Designing a nanobody against a DUF4314 domain-containing protein from Crocosphaera

Target sequence: MNAEINRIKQKFPNGTRIELIALEDPYTKLKTGDTGTVDFVDDTGQIHMKWDTGSNLALIPGEDSFKIIEKPKSSTVL

Starting nanobody, numbered sequentially rather than by an antibody scheme: QVQLQESGGGLVQPGGSLRLSCAASGDIFRSLSAGWYRQAPGHQRELVAVKILDGKEVYTESVKGRFTISRDNARKMVYLQMNSLKPEDTAVYYCNAFTVVSGRNPPDNLDYWGQGTQVTVSS

The two are predicted to dock like this:
Amino acid sequence: MNAEINRIKQKFPNGTRIELIALEDPYTKLKTGDTGTVDFVDDTGQIHMKWDTGSNLALIPGEDSFKIIEKPKSSTVL
Amino acid sequence: QVQLQESGGGLVQPGGSLRLSCAASGDIFRSLSAGWYRQAPGHQRELVAVKILDGKEVYTESVKGRFTISRDNARKMVYLQMNSLKPEDTAVYYCNAFTVVSGRNPPDNLDYWGQGTQVTVSS
């Protein structure tokens, strides 16, 4: 049952703005305080990012620490 | 419901020290992570230091080894000890209490800010 992953997908829609607090990966060029935008959440629960620095490193809930700084705008076209 | 009040800012010479304090109101503060951000004129607000609820401390690279964040949950206080101050540390410093996502079940997003306290390091 993938209820946990579906909850993560619901909490982090495309366009969510994120600030990195702590990573468990010491080899990344990302640093505490870097900001980026959520692209999508995959079926393993990883949060794919478009970081303002140009990185695409994904976030892993439960391993990485981060802060939501802005939710995406709701837009209904149809 | 949280209100945050900073104090301890001022004018200091390069190499000097200051201790910033942040007093919080509201019991929900004890369930939030806390940190310090700063903003210099013409710049975006930047993270300085955060103390996560699990006790982990993180710092922006330019202040590591010089600044120390600490917290007193019983008194709902957050502190920033700033040593070896440099002119580039000149900014308004803001206390921030907020939700950090660090688990598999993210909590509701909360984000509270103080009004800021000016720190000026005069060369």

All structures and binding effects described here come from prediction, not from laboratory measurement.

1. Does F98W weaken or strengthen binding to the target? Result: It greatly weakens predicted binding. Phe98, in the binder's CDR3, rests against Lys67 on a target strand. With tryptophan there, the model cannot place the binder reliably, perhaps because the larger ring has the wrong shape for this spot. The starting design remains the best so far.

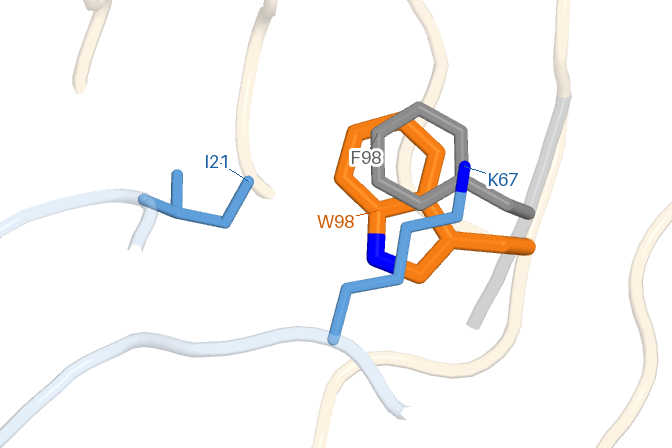
F98W beside target Ile21 and Lys67, with the old side chain gray, the new one orange and target residues blue. The close-ups each come from a single predicted structure, whose polar contacts are dashed; only those that persist from model to model count as bonds in the text.

2. If Y59R/T99E were the only difference from the best design so far, would binding stay the same? Result: No, it is predicted to decrease. Tyr59 in CDR2 only grazes target Thr32, and Thr99 in CDR3 grazes target Phe66 and Lys67. Both positions become charged, and no dependable pose emerges. The light original contacts do not explain the loss.

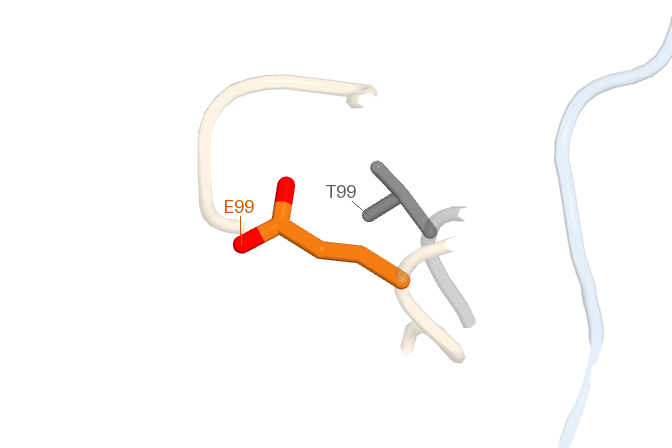
T99E, with no target residue close enough to be drawn.

3. Is the S102T variant going to bind the target worse? Result: No, about equally, by prediction. Ser102 in CDR3 sits against target Ser65, whereas threonine only brushes Gly62, Asp64 and Ser65. Meanwhile, binder Val100 gains contact with target Ile21. These shifts may offset each other, and the starting design stays in place.

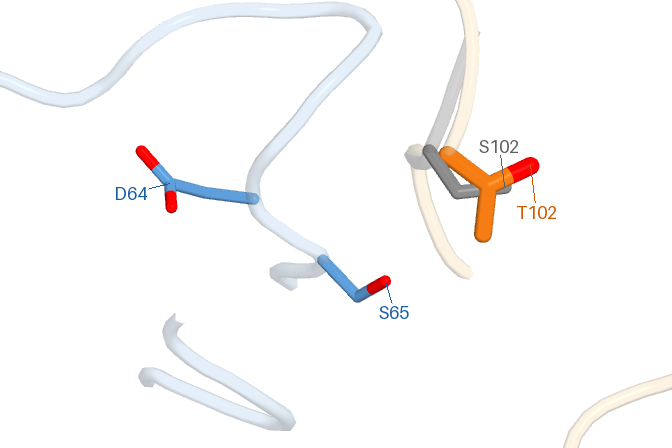
S102T near target Asp64 and Ser65.

4. If the best design so far acquires V50F/Y59S, which way does binding move? Result: Downward, the model suggests. Val50 in CDR2 makes a hydrophobic contact with Ile21 on a target strand, and Tyr59 lies at the edge of Thr32. The variant has no reliable pose. Phenylalanine may fit poorly where valine sits, though the loss of the tyrosine ring could also matter.

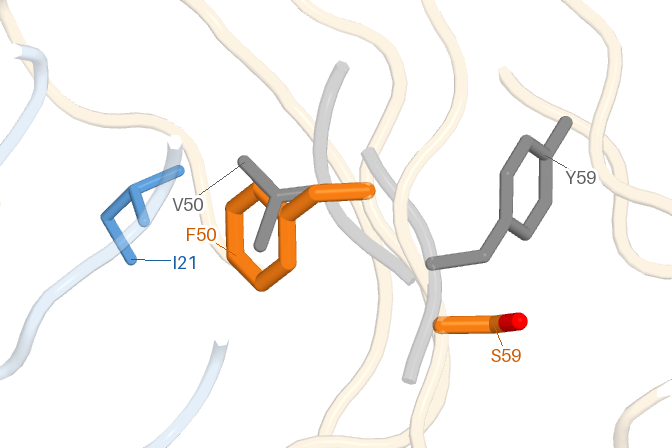
V50F/Y59S, with target Ile21.

5. Does the D108E variant bind more tightly than the best design so far? Result: No, predicted binding is essentially unchanged. Aspartate and glutamate carry the same charge, and either one at this CDR3 position just skims Lys11 on the target helix. Binder Pro106 loses its backbone hydrogen bond to Lys11 at no evident cost. The mutation is not kept.

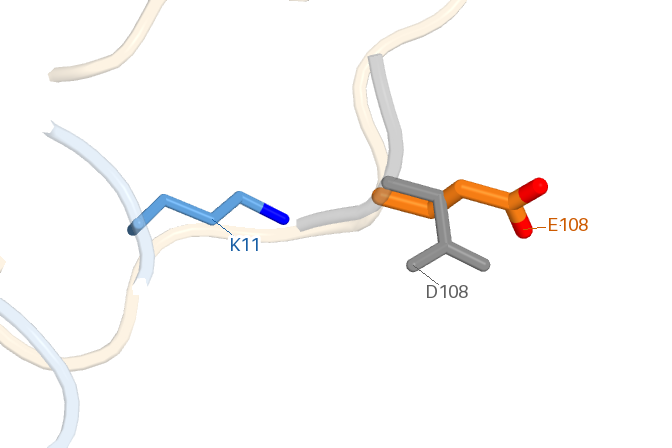
D108E near target Lys11.

6. Does V50I weaken or strengthen binding? Result: It weakens binding in the model. Binder Val50 nestles against target Ile21, but isoleucine, despite its extra carbon, hardly reaches that residue. With only this mutation present, the loss suggests that the contact depends on exact shape more than on hydrophobicity.

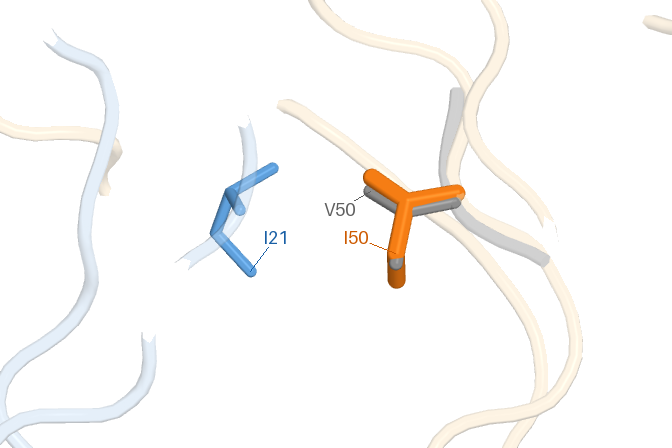
V50I beside target Ile21.

7. With V100H/P106W as the only difference, would binding stay the same? Result: No, it is expected to fall. In CDR3, Val100 leans on target Ser65, and the backbone of Pro106 hydrogen-bonds to target Lys11. The variant cannot be positioned with confidence. Aromatic rings may crowd these sites, or removing proline may loosen the loop; the pair does not separate these possibilities.

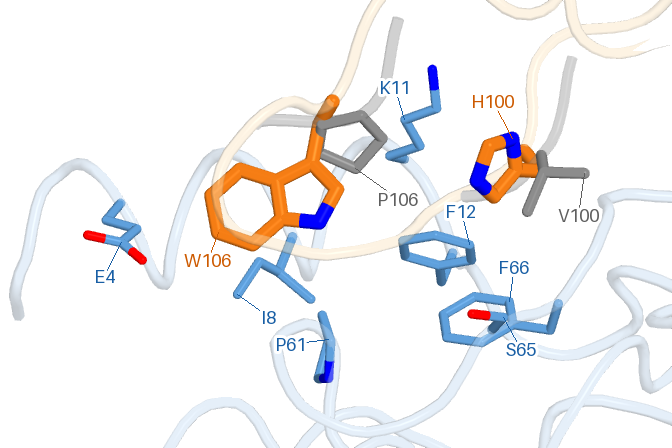
V100H/P106W amid target Glu4, Ile8, Lys11, Phe12, Pro61, Ser65 and Phe66.

8. Is the V50T/F98L variant going to bind worse? Result: Yes, it is predicted to bind far worse. Threonine puts a polar hydroxyl where binder Val50 meets target Ile21, and leucine replaces the flat ring against target Lys67 with a branched chain. No trustworthy pose remains. Each position has already proved sensitive alone, so either mutation could be responsible.

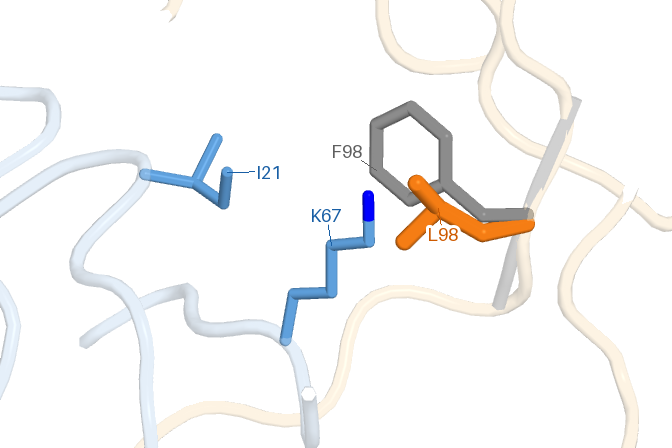
F98L overlaid on the earlier design's pose, with target Ile21 and Lys67.

9. If the best design so far acquires V100L, where does binding go? Result: Probably nowhere; the prediction stays flat. Leucine keeps the contact with target Ser65 and also reaches Ile21. However, binder Val50 loses its hold on Ile21, and the Pro106 backbone bond to target Lys11 disappears. The longer side chain seems only to trade contacts, and it is not kept.

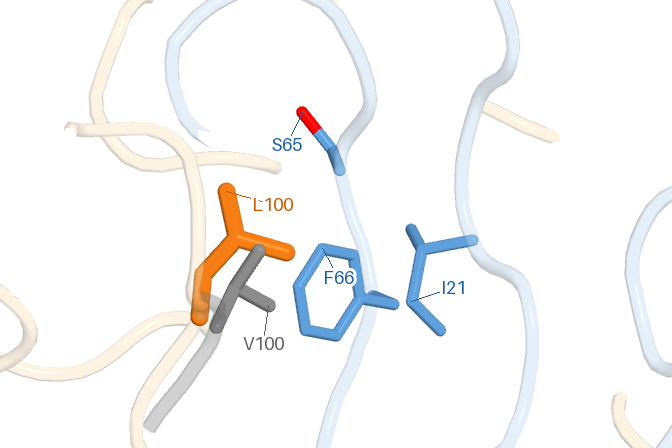
V100L with target Ile21, Ser65 and Phe66.

10. Does the V101Y/N109Y variant bind more tightly? Result: No, computed binding is much the same. In CDR3, Tyr101 retains valine's contacts with target Phe12 and Phe66, including the backbone hydrogen bond to Phe66, and adds Ile68. Tyr109 keeps asparagine's contact with target Ile68 and adds Lys71. The loss of binder Asp111's salt bridge to Lys67 and Pro106's bond to Lys11 may cancel those gains. The starting design still stands.

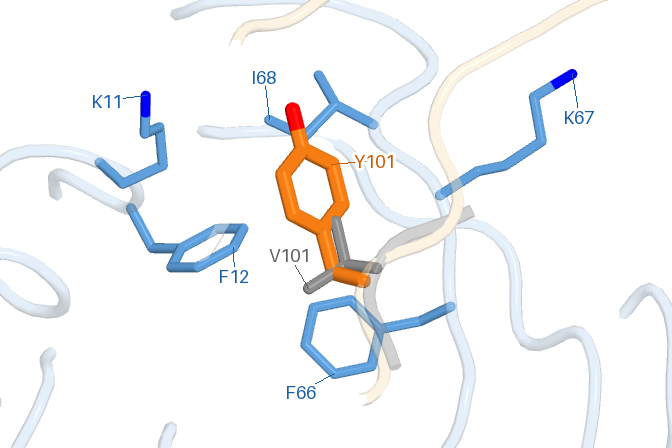
V101Y among target Lys11, Phe12, Phe66, Lys67 and Ile68.

11. Does F98Y/N105T weaken or strengthen binding? Result: It sharply weakens predicted binding. Tyrosine adds a hydroxyl to the binder ring lying against target Lys67, while threonine replaces a CDR3 asparagine that only skirts target Arg7. The model finds no convincing pose. The earlier sensitivity of position 98 makes it a suspect, but N105T cannot be ruled out.

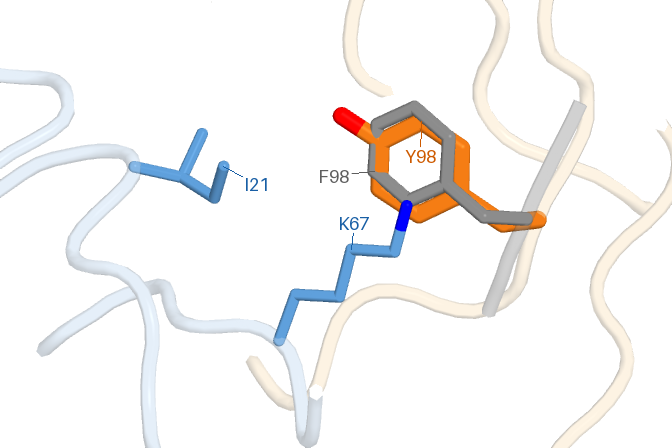
F98Y beside target Ile21 and Lys67.

12. If Y59K/P106H were the only difference, would binding stay the same? Result: No, modelled binding decreases. The binder gives up the tyrosine near target Thr32 and the proline whose backbone bonds to Lys11, and its placement becomes uncertain. Both positions have featured in other losing pairs, so neither can be singled out.

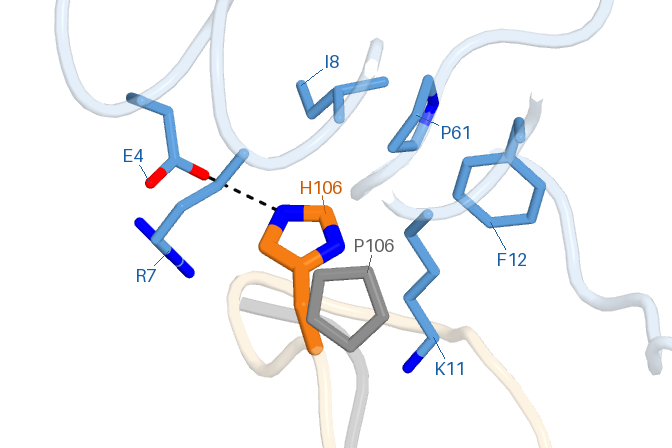
P106H amid target Glu4, Arg7, Ile8, Lys11, Phe12 and Pro61.

13. Is the R30L/G103S variant going to bind worse? Result: No, it is predicted to bind better. Position 30 in CDR1 has no lasting target contact before or after, and Ser103 in CDR3 brushes target Pro61 and Gly62 much as glycine does. Neighbouring Arg104 gains contact with target Ile8. Replacing flexible glycine may steady the loop, but the contacts do not show which mutation helps. This becomes the best design so far.

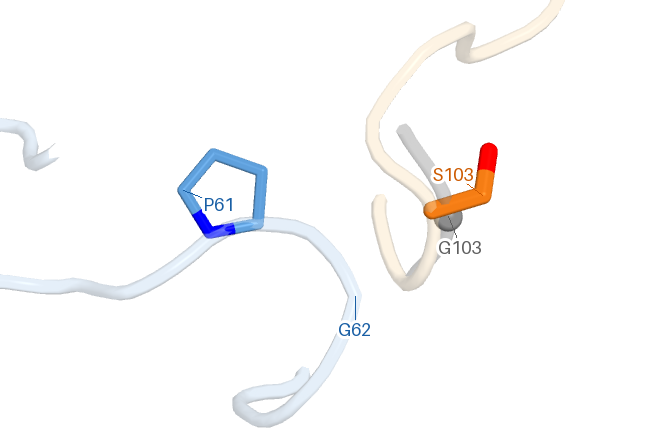
G103S near target Pro61 and Gly62.

14. If this new best design acquires R104Y, which way does binding move? Result: Upward, according to the model. Binder Arg104 lies against target Glu4, Ile8 and Pro61, forming a salt bridge with Glu4 and a hydrogen bond to the Thr44 backbone. Tyrosine gives up those bonds and settles against Glu4, Gly45, Pro61 and Gly62, where a flat ring may suit the exposed glycine backbone and the proline. Nearby, binder Ser102 meets Ser65, Ser103 forms a backbone hydrogen bond with Pro61, and Asn105 bonds to Arg7, although Pro106's bond to Lys11 is lost. R104Y is carried forward.

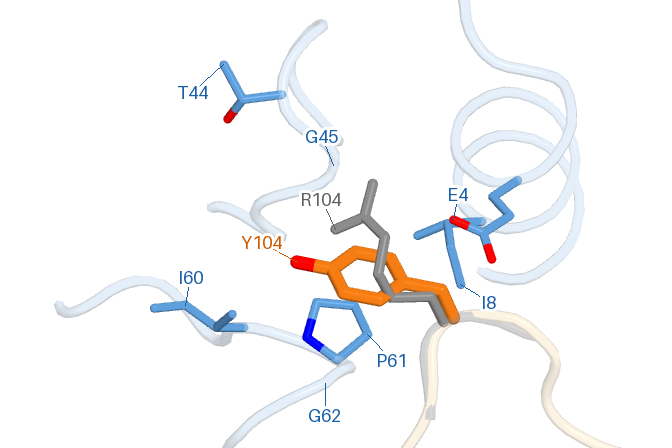
R104Y among target Glu4, Ile8, Thr44, Gly45, Ile60, Pro61 and Gly62.

15. Does the F98M/S102T variant bind more tightly than the best design so far? Result: Yes, it is predicted to bind more tightly. Binder Phe98 by now touches both Ile21 and Lys67 of the target; methionine keeps only Lys67, while binder Val100 takes up Ile21. Thr102 exchanges serine's firm contact with target Ser65 for glancing ones with Pro61, Gly62, Asp64 and Ser65, and Pro106 regains its bond to Lys11. Flexible, unbranched methionine may adapt where other replacements could not. S102T alone was neutral, but in a different background, so the credit remains uncertain. Both mutations are kept.

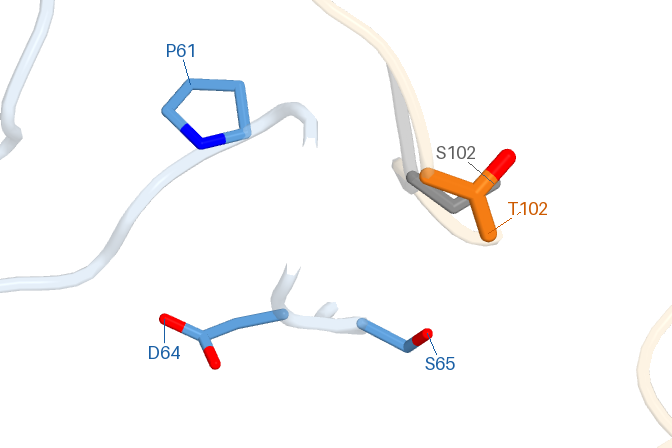
S102T near target Pro61, Asp64 and Ser65.

16. Does S103Y/Y104L weaken or strengthen binding? Result: It weakens predicted binding by a wide margin. Tyr103 loses serine's backbone hydrogen bond to target Pro61 and only skims Pro61 and Gly62. Leu104 keeps Pro61 but loses Glu4, Gly45 and Gly62, and binder Pro106 comes away from target Ile8. The pair appears to unseat this stretch of CDR3, and neither mutation is kept.

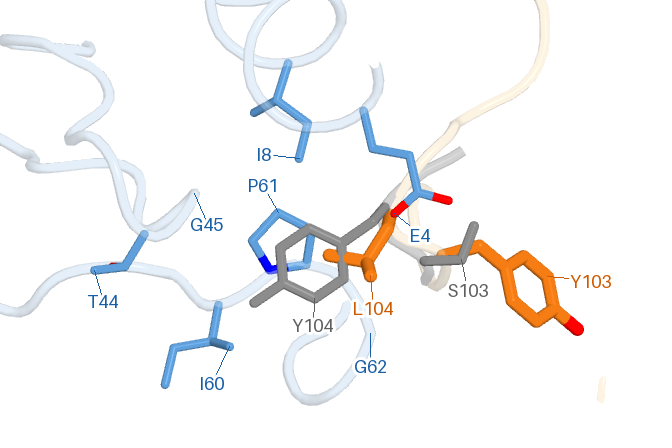
S103Y/Y104L among target Glu4, Ile8, Thr44, Gly45, Ile60, Pro61 and Gly62.

The best design overall is variant 15, which carries R30L/F98M/S102T/G103S/R104Y. It has a confidently modelled interface and is predicted to bind far better than the starting nanobody.

Final sequence: QVQLQESGGGLVQPGGSLRLSCAASGDIFLSLSAGWYRQAPGHQRELVAVKILDGKEVYTESVKGRFTISRDNARKMVYLQMNSLKPEDTAVYYCNAMTVVTSYNPPDNLDYWGQGTQVTVSS

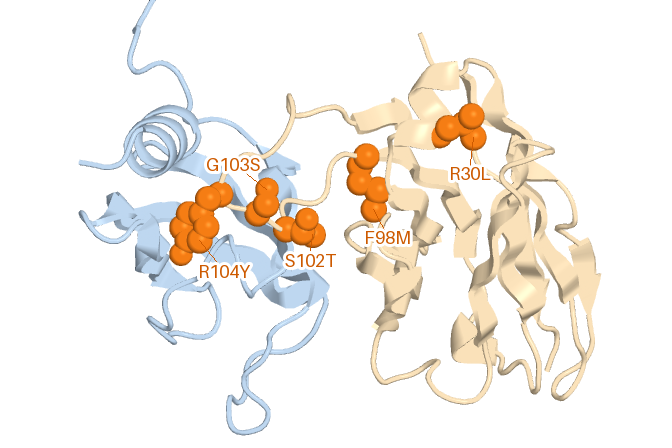
The final complex, with the target pale blue, the binder pale orange and side chains that differ from the start shown as orange spheres.

On the target's strands, the predictions favor a close hydrophobic fit around Ile21, supplied by binder Val50, Ile52, Val58 and Val100, with methionine or phenylalanine at 98 against Lys67. Binder Tyr37, Asn96 and Asp111 give Lys67 polar partners. Tyr37 and Leu47 also meet target Glu19, and Lys56 pairs with target Glu24, though these supporting residues were never varied. Binder position 101 accepts valine or tyrosine against target Phe12 and Phe66, with its backbone bonded to Phe66.

Toward the target's helix and its Pro61 loop, the predictions favor a small residue at 103, its backbone bonded to Pro61, and a flat tyrosine ring at 104, even at the cost of a salt bridge. Binder Asn105 bonds to Arg7, while the backbones of Pro106 and Pro107 engage Lys11.

The predictions argue against tryptophan at 98 and isoleucine at 50. With less certainty, since the evidence comes from paired mutations, they also disfavor tyrosine or leucine at 98, other changes at 50, replacing Tyr59 or Pro106, and combining a bulky residue at 103 with the loss of the ring at 104.